Substitutions in a nanobody modelled against a Helicobacter RecJ OB domain-containing protein

Target sequence: MLFKAQSLEVFFSPEFLELYAKGEPYGVGNPTPLFEVCAPLKSWRFLGRTGQHIELILEDHTALLVCKWWFCPPKHHIHFCPPNSLCLVGEFDPFDKELKCLEIKL

Starting nanobody (VHH): QVQLVETGGGLVQPGGSLRLSCTASGFTGRINLMTWYRQAPGKQRELVAVIRVADGYTNYTDSVRGRFTISRDNTKNMVYLQMNSLKPEDTAVYYCNVYGSSSWGQGTQVTVSS

Predicted structure:
């Protein structure tokens, strides 16, 4: 089930966090919700010892959202052009309040 | 405050070569990556090349692969773009950037025309 975020601040709101927590636990039979997030790219960098991961920082007028893309395919690097908007699809980490990126919508 | 200065642009005929240089100053952290971007009039800025500082890994947009080479000076915060076999579609303002910077320099104009 895919949800589209209207702005980055939604991931920090008590209303959203309560609603997300009510859906737990996630797993077989109750899949983790997916979020589509579109916002300007502020910055990006390599993570991991061999640089196999990517961190993307999205920023709109409401908030900053940290996005981690574990094992990001290198073909996607060409899309990381601050301050252009990116649309990312991923899972939300409620503890760190970050997006675990799974895909980019071009 | 990070400051970025791009140099080396100019007017060149198709098939020609140029070498761009970028000096980054005022950076207070460890630079993770260095990049070249370009922007043609009326178009969106696009990534041209990236180099990962830790190990020298490079990646390029397809339209420049095999013609352009990104490199850096290991002892300074300098990055270069060697551009060979230039084409009219390479005409743009070229910008460098470094991790953690939301600031852009003025760029350097590259014009490829006969």
């Amino acid at each position: 089930m895919l949800f589209k975020a209207q702005s980055l601040e939604v991931f920090f709101s008590p209303e959203f966090l309560e609603l997300y927590a009510k859906g737990e636990p996630y797993g077989v039979g109750n899949p983790t919700p997916l979020f589509e997030v579109c916002a300007p790219l502020k910055s990006w960098r390599f993570l991991g010892r061999t640089g196999q991961h990517i961190e993307l920082i999205l920023e709109d007028h409401t908030a900053l959202l940290v996005c981690k893309w574990w094992f990001c395919p290198p073909k996607h690097h060409i899309h990381f052009c601050p301050p252009n908007s990116l649309c990312l699809v991923g899972e939300f980490d409620p503890f760190d309040k970050e997006l675990k990126c799974l895909e980019i919508k071009l | 405050q990070v400051q970025l200065v791009e140099t080396g642009g100019g007017l060149v005929q198709p098939g020609g070569s140029l070498r761009l240089s970028c000096t980054a100053s005022g950076f207070t952290g460890r630079i993770n990556l260095m990049t070249w971007y370009r922007q043609a009039p009326g178009k969106q800025r696009e990534l041209v090349a990236v180099i990962r500082v830790a190990d020298g890994y490079t990646n390029y947009t397809d339209s420049v692969r095999g013609r352009f080479t990104i490199s850096r000076d290991n002892t300074k915060n300098m990055v270069y773009l060697q551009m060979n076999s230039l084409k009219p579609e390479d005409t743009a303002v070229y910008y460098c950037n470094v991790y953690g910077s939301s600031s852009w320099g003025q760029g350097t104009q590259v014009t490829v025309s006969s």

The site comprised a target strand (Ser43 to Phe46), the loop after it (Gly48 to Gly51), helical residues Pro74, His77 and Ile78, and a loop running from Phe80 to Asn84. Numbering is sequential along each chain, not by an antibody scheme. All structures and binding effects were computed with a model, not measured. Each design was made from the baseline, the best design so far, and compared with it.

1. Methionine in place of Arg52, tryptophan in place of Tyr57 and arginine in place of Asn59, all in CDR2, greatly reduced predicted binding. No reliable pose emerged. Arg52 had lain against target Phe46 and hydrogen-bonded to the backbone of Thr50 and Gly51, which methionine's side chain cannot do. Tyr57 had contacted target His77, and Asn59 had bonded to the Pro74 backbone.

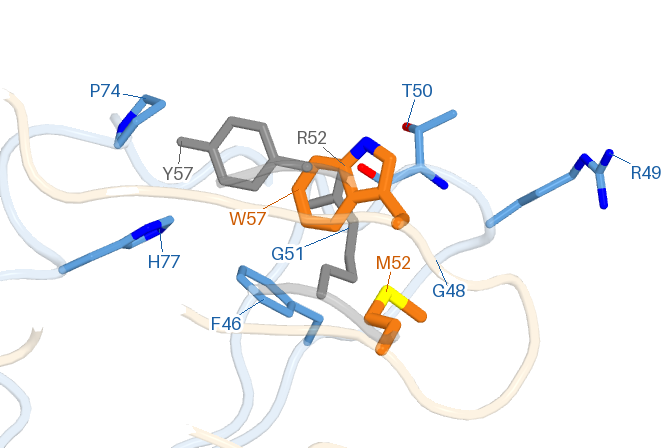
Arg52 to methionine and Tyr57 to tryptophan near target Phe46, Thr50, Gly51 and His77, with old side chains gray, new ones orange and target residues blue. These views use one predicted model apiece and draw its polar contacts as dashes; the description keeps to bonds found in a majority of the models.

2. With phenylalanine in place of CDR1 Leu33, asparagine in place of Arg52 and methionine in place of Tyr57, the design was predicted to bind far worse. Phe33 kept leucine's contacts with target Trp44, Arg45 and Phe46. Asn52 reached Phe46 but not the loop backbone, Met57 left target His77, and nanobody Val50 lost target Trp44. No single substitution could be blamed.

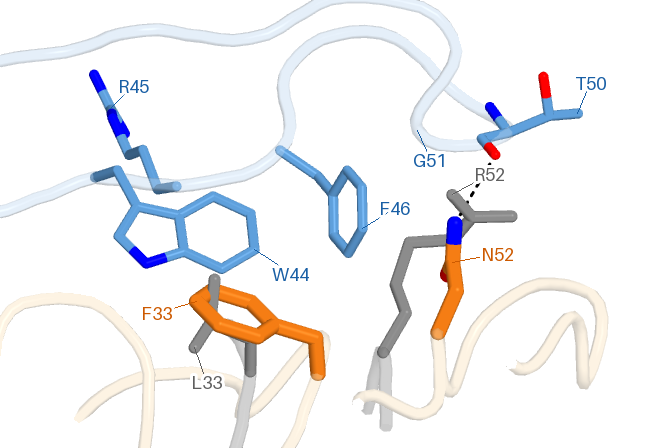
Leu33 to phenylalanine and Arg52 to asparagine beside target Trp44, Arg45 and Phe46.

3. Leucine in place of CDR1 Asn32, isoleucine in place of Leu33 and glutamate in place of Arg52 were together predicted to be severely damaging. The model could not place the nanobody with confidence. Asn32 had hydrogen-bonded to the target's Phe46 backbone, which leucine's side chain cannot do, and glutamate reversed the charge at 52.

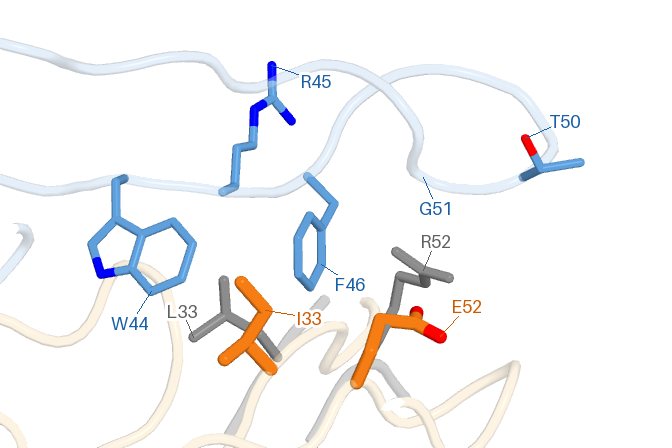
Leu33 to isoleucine and Arg52 to glutamate near target Trp44, Phe46 and Thr50.

4. Lysine in place of Asn32 and serine in place of Thr35, both in CDR1, sharply reduced predicted binding and left the pose uncertain. Thr35 had only grazed target Trp44, so exchanging the short, bonded amide at 32 for a long, charged chain seemed the likelier cause.

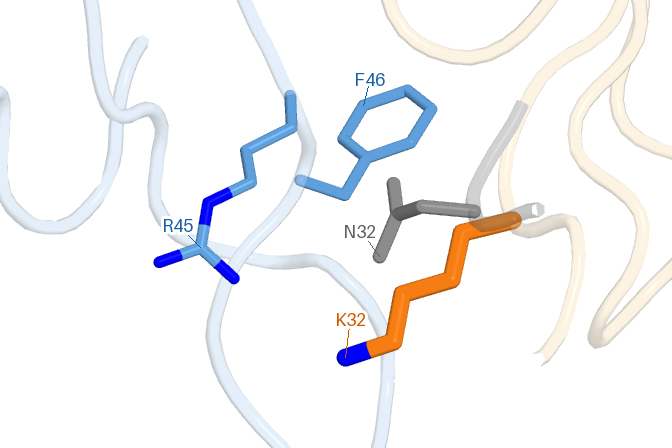
Asn32 to lysine beside target Arg45 and Phe46.

5. The design with arginine in place of Asn32 and valine in place of Arg52 was predicted to bind much worse, without a dependable pose. Both original residues had touched target Phe46 and bonded to the target backbone, so two possible anchors changed at once.

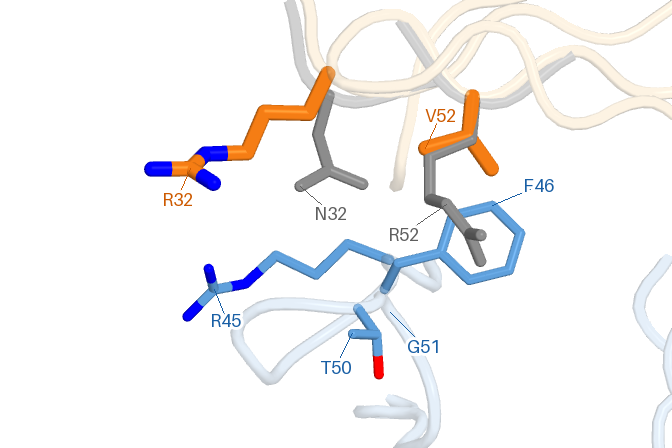
Asn32 to arginine and Arg52 to valine, overlaid on the earlier pose near target Phe46, Thr50 and Gly51.

6. Valine in place of Asn32, on its own, was predicted to be highly damaging. No convincing complex formed. Valine offers hydrophobic surface but no side-chain hydrogen bond, suggesting that the bond to the target's Phe46 backbone mattered more than contact with its ring.

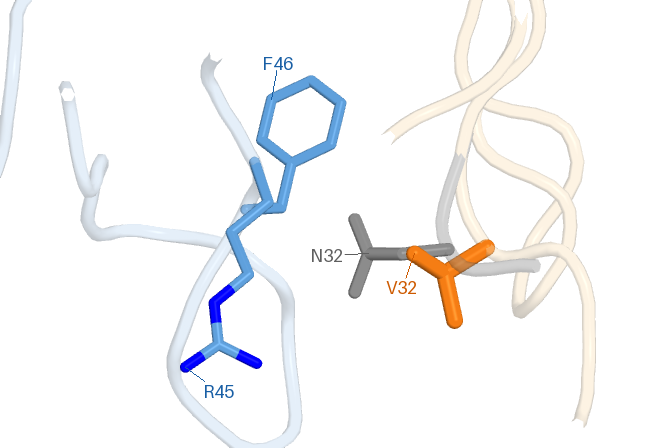
Asn32 to valine beside target Arg45 and Phe46.

7. With glutamine in place of Asn32, arginine in place of Tyr57 and glycine in place of CDR3 Tyr99, predicted binding fell steeply. The pose was unresolved. Glutamine retained the amide but may have been too long for the original bond. The rings that had met target His77 and Arg45 were also removed, confounding that reading.

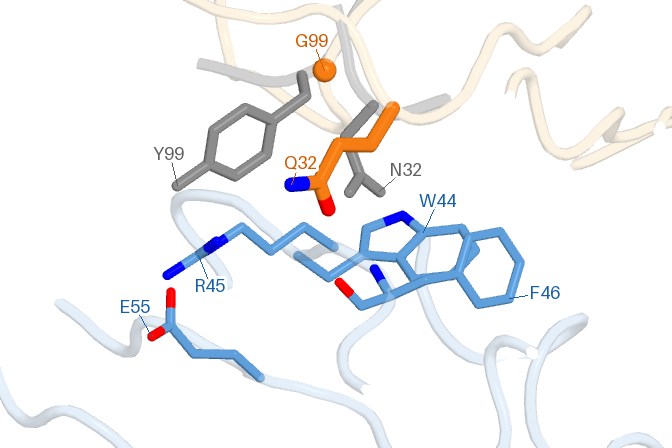
Asn32 to glutamine and Tyr99 to glycine near target Trp44, Arg45 and Phe46.

8. Leucine in place of Asn32, threonine in place of Arg52 and glutamine in place of Tyr99 gave far worse predicted binding and no trustworthy pose. All three original residues had contacted the target strand, but losing the amide at 32 might alone have sufficed, as in design 6.

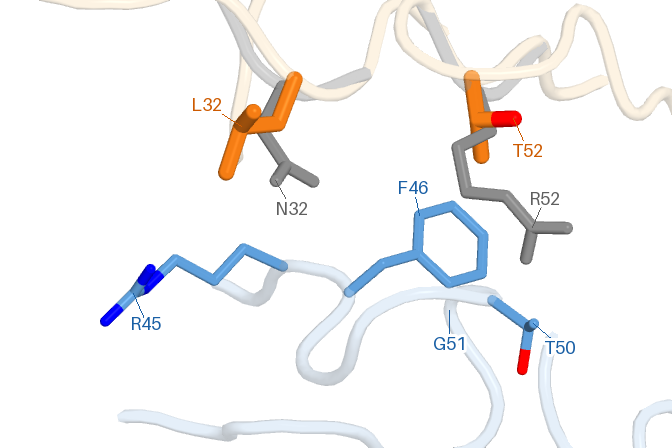
Arg52 to threonine and Asn32 to leucine, overlaid on the earlier pose near target Phe46, Thr50 and Gly51.

9. Glycine in place of Tyr99, on its own, improved predicted binding, and this design became the baseline. Tyrosine had rested against target Arg45, whereas glycine made no lasting contact. The contacts did not explain the gain, though the bulky ring may have hindered CDR3 from settling against the strand.

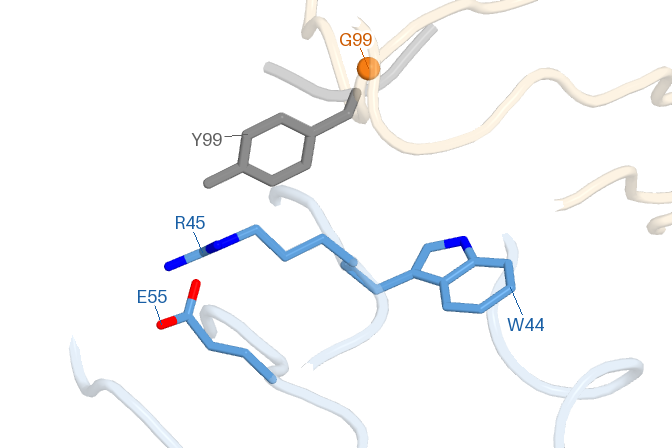
Tyr99 to glycine near target Trp44, Arg45 and Glu55.

10. With asparagine in place of Arg52, aspartate in place of CDR2 Ala54 and serine in place of CDR3 Gly100, the design was predicted to bind better. All three were carried forward. Asn52 kept target Phe46 but gave up the loop hydrogen bonds, Asp54 brushed target Arg49, and Ser100 made only light contacts. Nanobody Gly99 gained a backbone-to-backbone bond with target Trp44, while nanobody Leu47 and Tyr57 gained contacts with Trp44 and Phe46, respectively. Given design 2, the credit could not go to Asn52 alone.

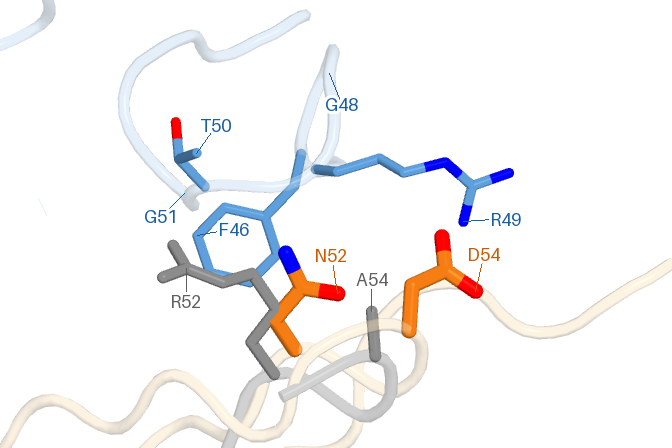
Arg52 to asparagine and Ala54 to aspartate near target Phe46, Arg49 and Gly51.

11. Serine in place of CDR2 Ile51 and histidine in place of Ser100 greatly reduced predicted binding. Position 51 stayed at the fringe of target Phe46, while His100 leaned on target Arg45. Despite some new contacts elsewhere, nanobody Asn59 lost its bonds to target Pro74 and His77, and Leu47 lost target Trp44. The larger ring may have shifted the nanobody, or losing isoleucine may have loosened CDR2.

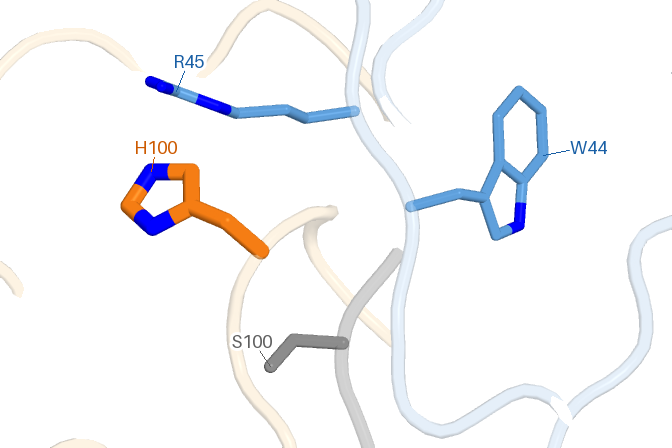
Ser100 to histidine near target Trp44 and Arg45, with the old nanobody overlaid on the new pose.

12. Tyrosine in place of Gly99 and lysine in place of Ser101, both in CDR3, were predicted to be very damaging. No pose was well supported. Gly99 had bonded to the backbone of target Trp44, and Ser101 to that of Lys42 while touching Pro82 and Pro83. Larger side chains plausibly crowded this close approach, and lysine added positive charge beside target Lys42.

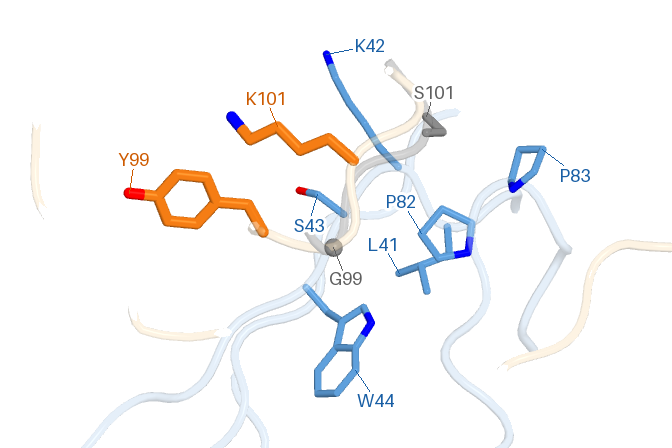
Ser101 to lysine and Gly99 to tyrosine near target Lys42, Trp44, Pro82 and Pro83.

13. Isoleucine in place of Asn52 was predicted to bind far worse, with no reliable placement. Asparagine had contacted target Phe46, yet a more hydrophobic residue did not serve. A branched, nonpolar side chain may have fitted poorly beside the target loop's polar backbone.

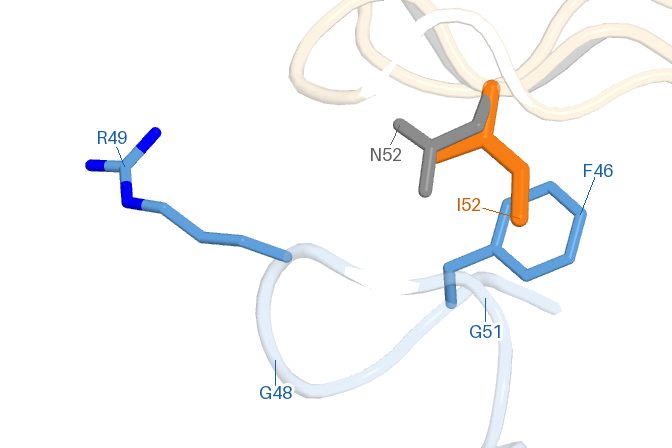
Asn52 to isoleucine, overlaid on the earlier pose near target Phe46, Arg49 and Gly51.

14. Valine in place of Asn52 and glycine in place of Ser100 sharply reduced predicted binding, leaving the pose in doubt. Ser100 had made only light contacts, and earlier baselines had carried glycine there. Suspicion therefore fell on valine, which branches like isoleucine, beside target Phe46.

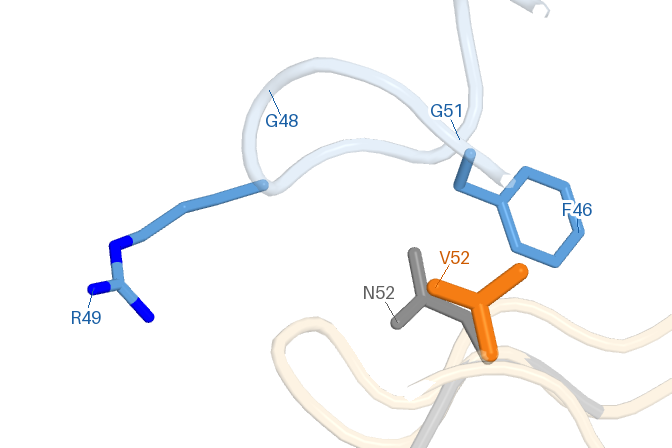
Asn52 to valine, overlaid on the earlier pose near target Phe46, Arg49 and Gly51.

15. Asparagine in place of CDR1 Arg30 left predicted binding essentially unchanged and was not kept. Arginine had made no persistent contact and asparagine only skimmed target Arg45, consistent with a peripheral position.

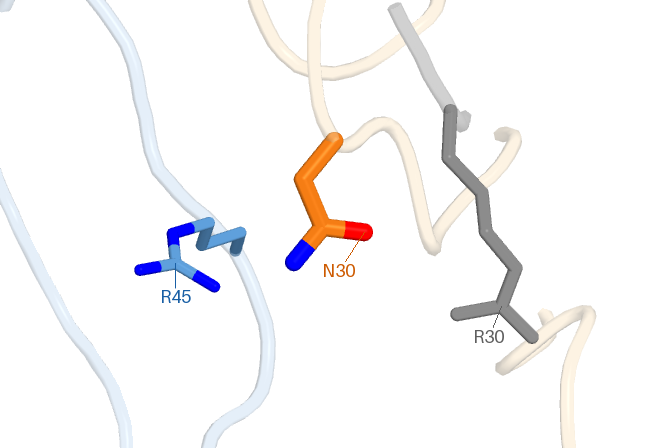
Arg30 to asparagine near target Arg45.

16. With arginine in place of Asn52 and tyrosine in place of Gly99, both starting residues, the design was predicted to bind much worse. Arg52 recovered its bonds to target Thr50 and Gly51. However, nanobody positions 99 and 101 lost their backbone-to-backbone bonds with target Trp44 and Lys42, and Asn59 lost its bond to target His77. Together with design 9, this suggested that tyrosine obstructed CDR3.

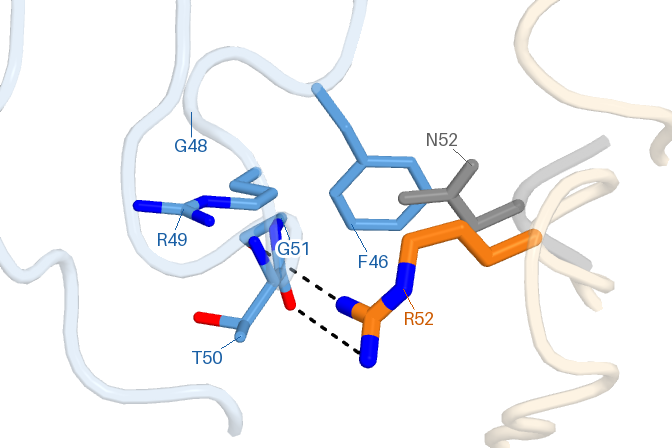
Asn52 to arginine near target Phe46, Thr50 and Gly51.

17. Serine in place of CDR1 Thr28 was predicted to be tolerated, with no real gain, and the baseline stood. Neither residue made a sustained contact with the target.

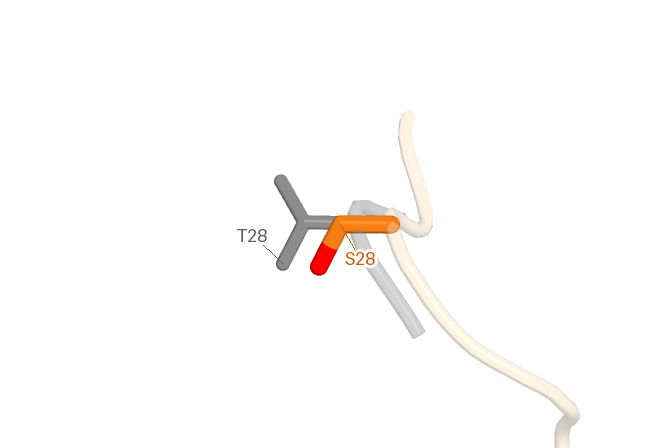
Thr28 to serine, with no target residue close enough to be drawn.

18. Glycine in place of CDR2 Asp55 and asparagine in place of Gly99 improved predicted binding, and both were kept. Asp55 had only grazed the target loop, whereas Gly55 formed a backbone-to-backbone bond with target Thr50, and Asn52 gained a bond to the Gly51 backbone. Glycine's flexibility may have let the loops meet, though its effect was not isolated. Asn99 made no regular contact, losing the bond to target Trp44, but Ser100 now bonded to that residue's backbone. Framework contacts with target Cys81 and Asn84 were gained, while CDR1 and Leu47 lost some packing against the strand.

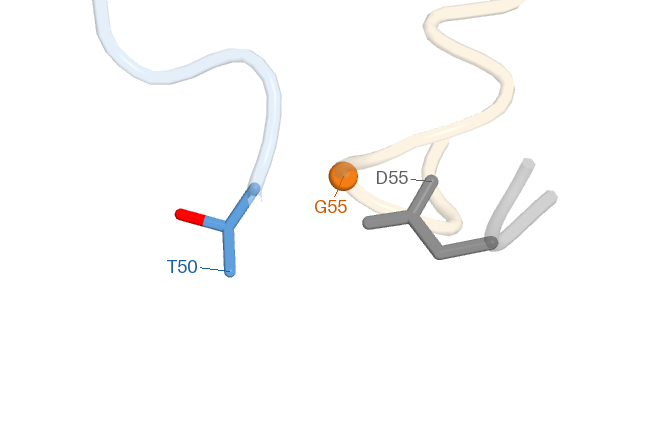
Asp55 to glycine beside target Thr50, with the old nanobody overlaid on the new pose.

19. Glutamate in place of Ser100 was predicted to be severely damaging, and no credible pose was found. Serine had sat against target Ser43 and bonded to the Trp44 backbone. A longer, charged side chain probably could not fit that space or keep the bond.

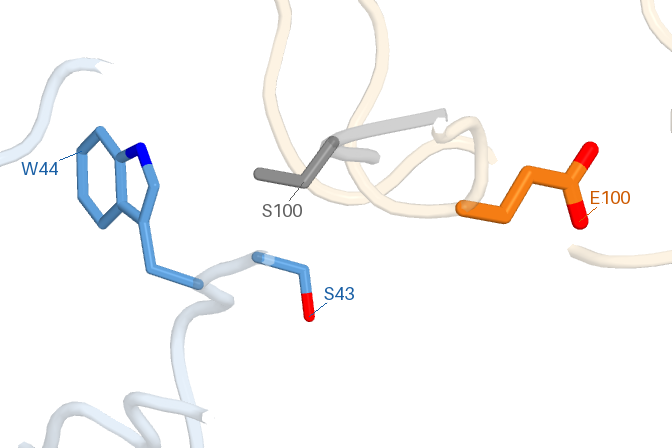
Ser100 to glutamate, overlaid on the earlier pose beside target Ser43 and Trp44.

Design 18 was the best overall, with a confidently modelled interface and far better predicted binding than the start. It carried the new residues Asn52, Asp54, Gly55, Asn99 and Ser100.

Final nanobody: QVQLVETGGGLVQPGGSLRLSCTASGFTGRINLMTWYRQAPGKQRELVAVINVDGGYTNYTDSVRGRFTISRDNTKNMVYLQMNSLKPEDTAVYYCNVNSSSSWGQGTQVTVSS

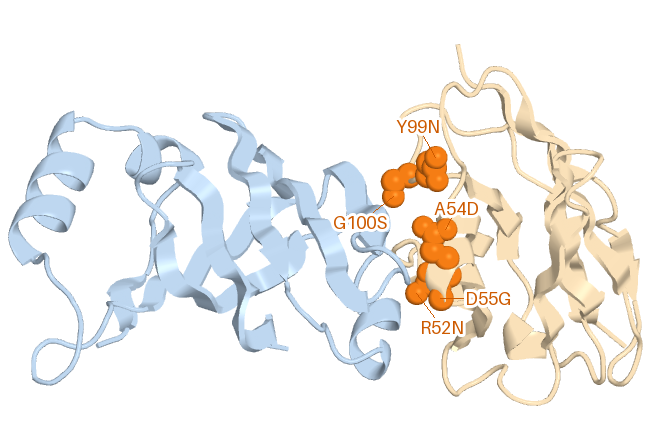
The final complex, with the target pale blue, the nanobody pale orange and side chains that differ from the start as orange spheres.

The predictions favored a binder that covered the target's aromatic residues and hydrogen-bonded to the backbone around them. Hydrophobic nanobody Leu33 and Val50 covered target Trp44 and Phe46. Short polar side chains supplied backbone bonds: Asn32 to target Phe46, Asn52 to Gly51, Asn59 to Pro74 and Ser100 to Trp44. Nanobody Gly55 bonded to target Thr50, and Tyr57 lay against His77. Framework Tyr37, Gln44, Arg45 and Leu47, never varied, held target Trp44 and the stretch from Ile78 to Asn84.

The predictions thus favored asparagine at nanobody position 32, a polar residue at 52, glycine or asparagine at 99, and a small residue at 100. They disfavored replacing Asn32, branched hydrophobic residues at 52, tyrosine at 99, and long or bulky side chains where CDR3 met the target strand.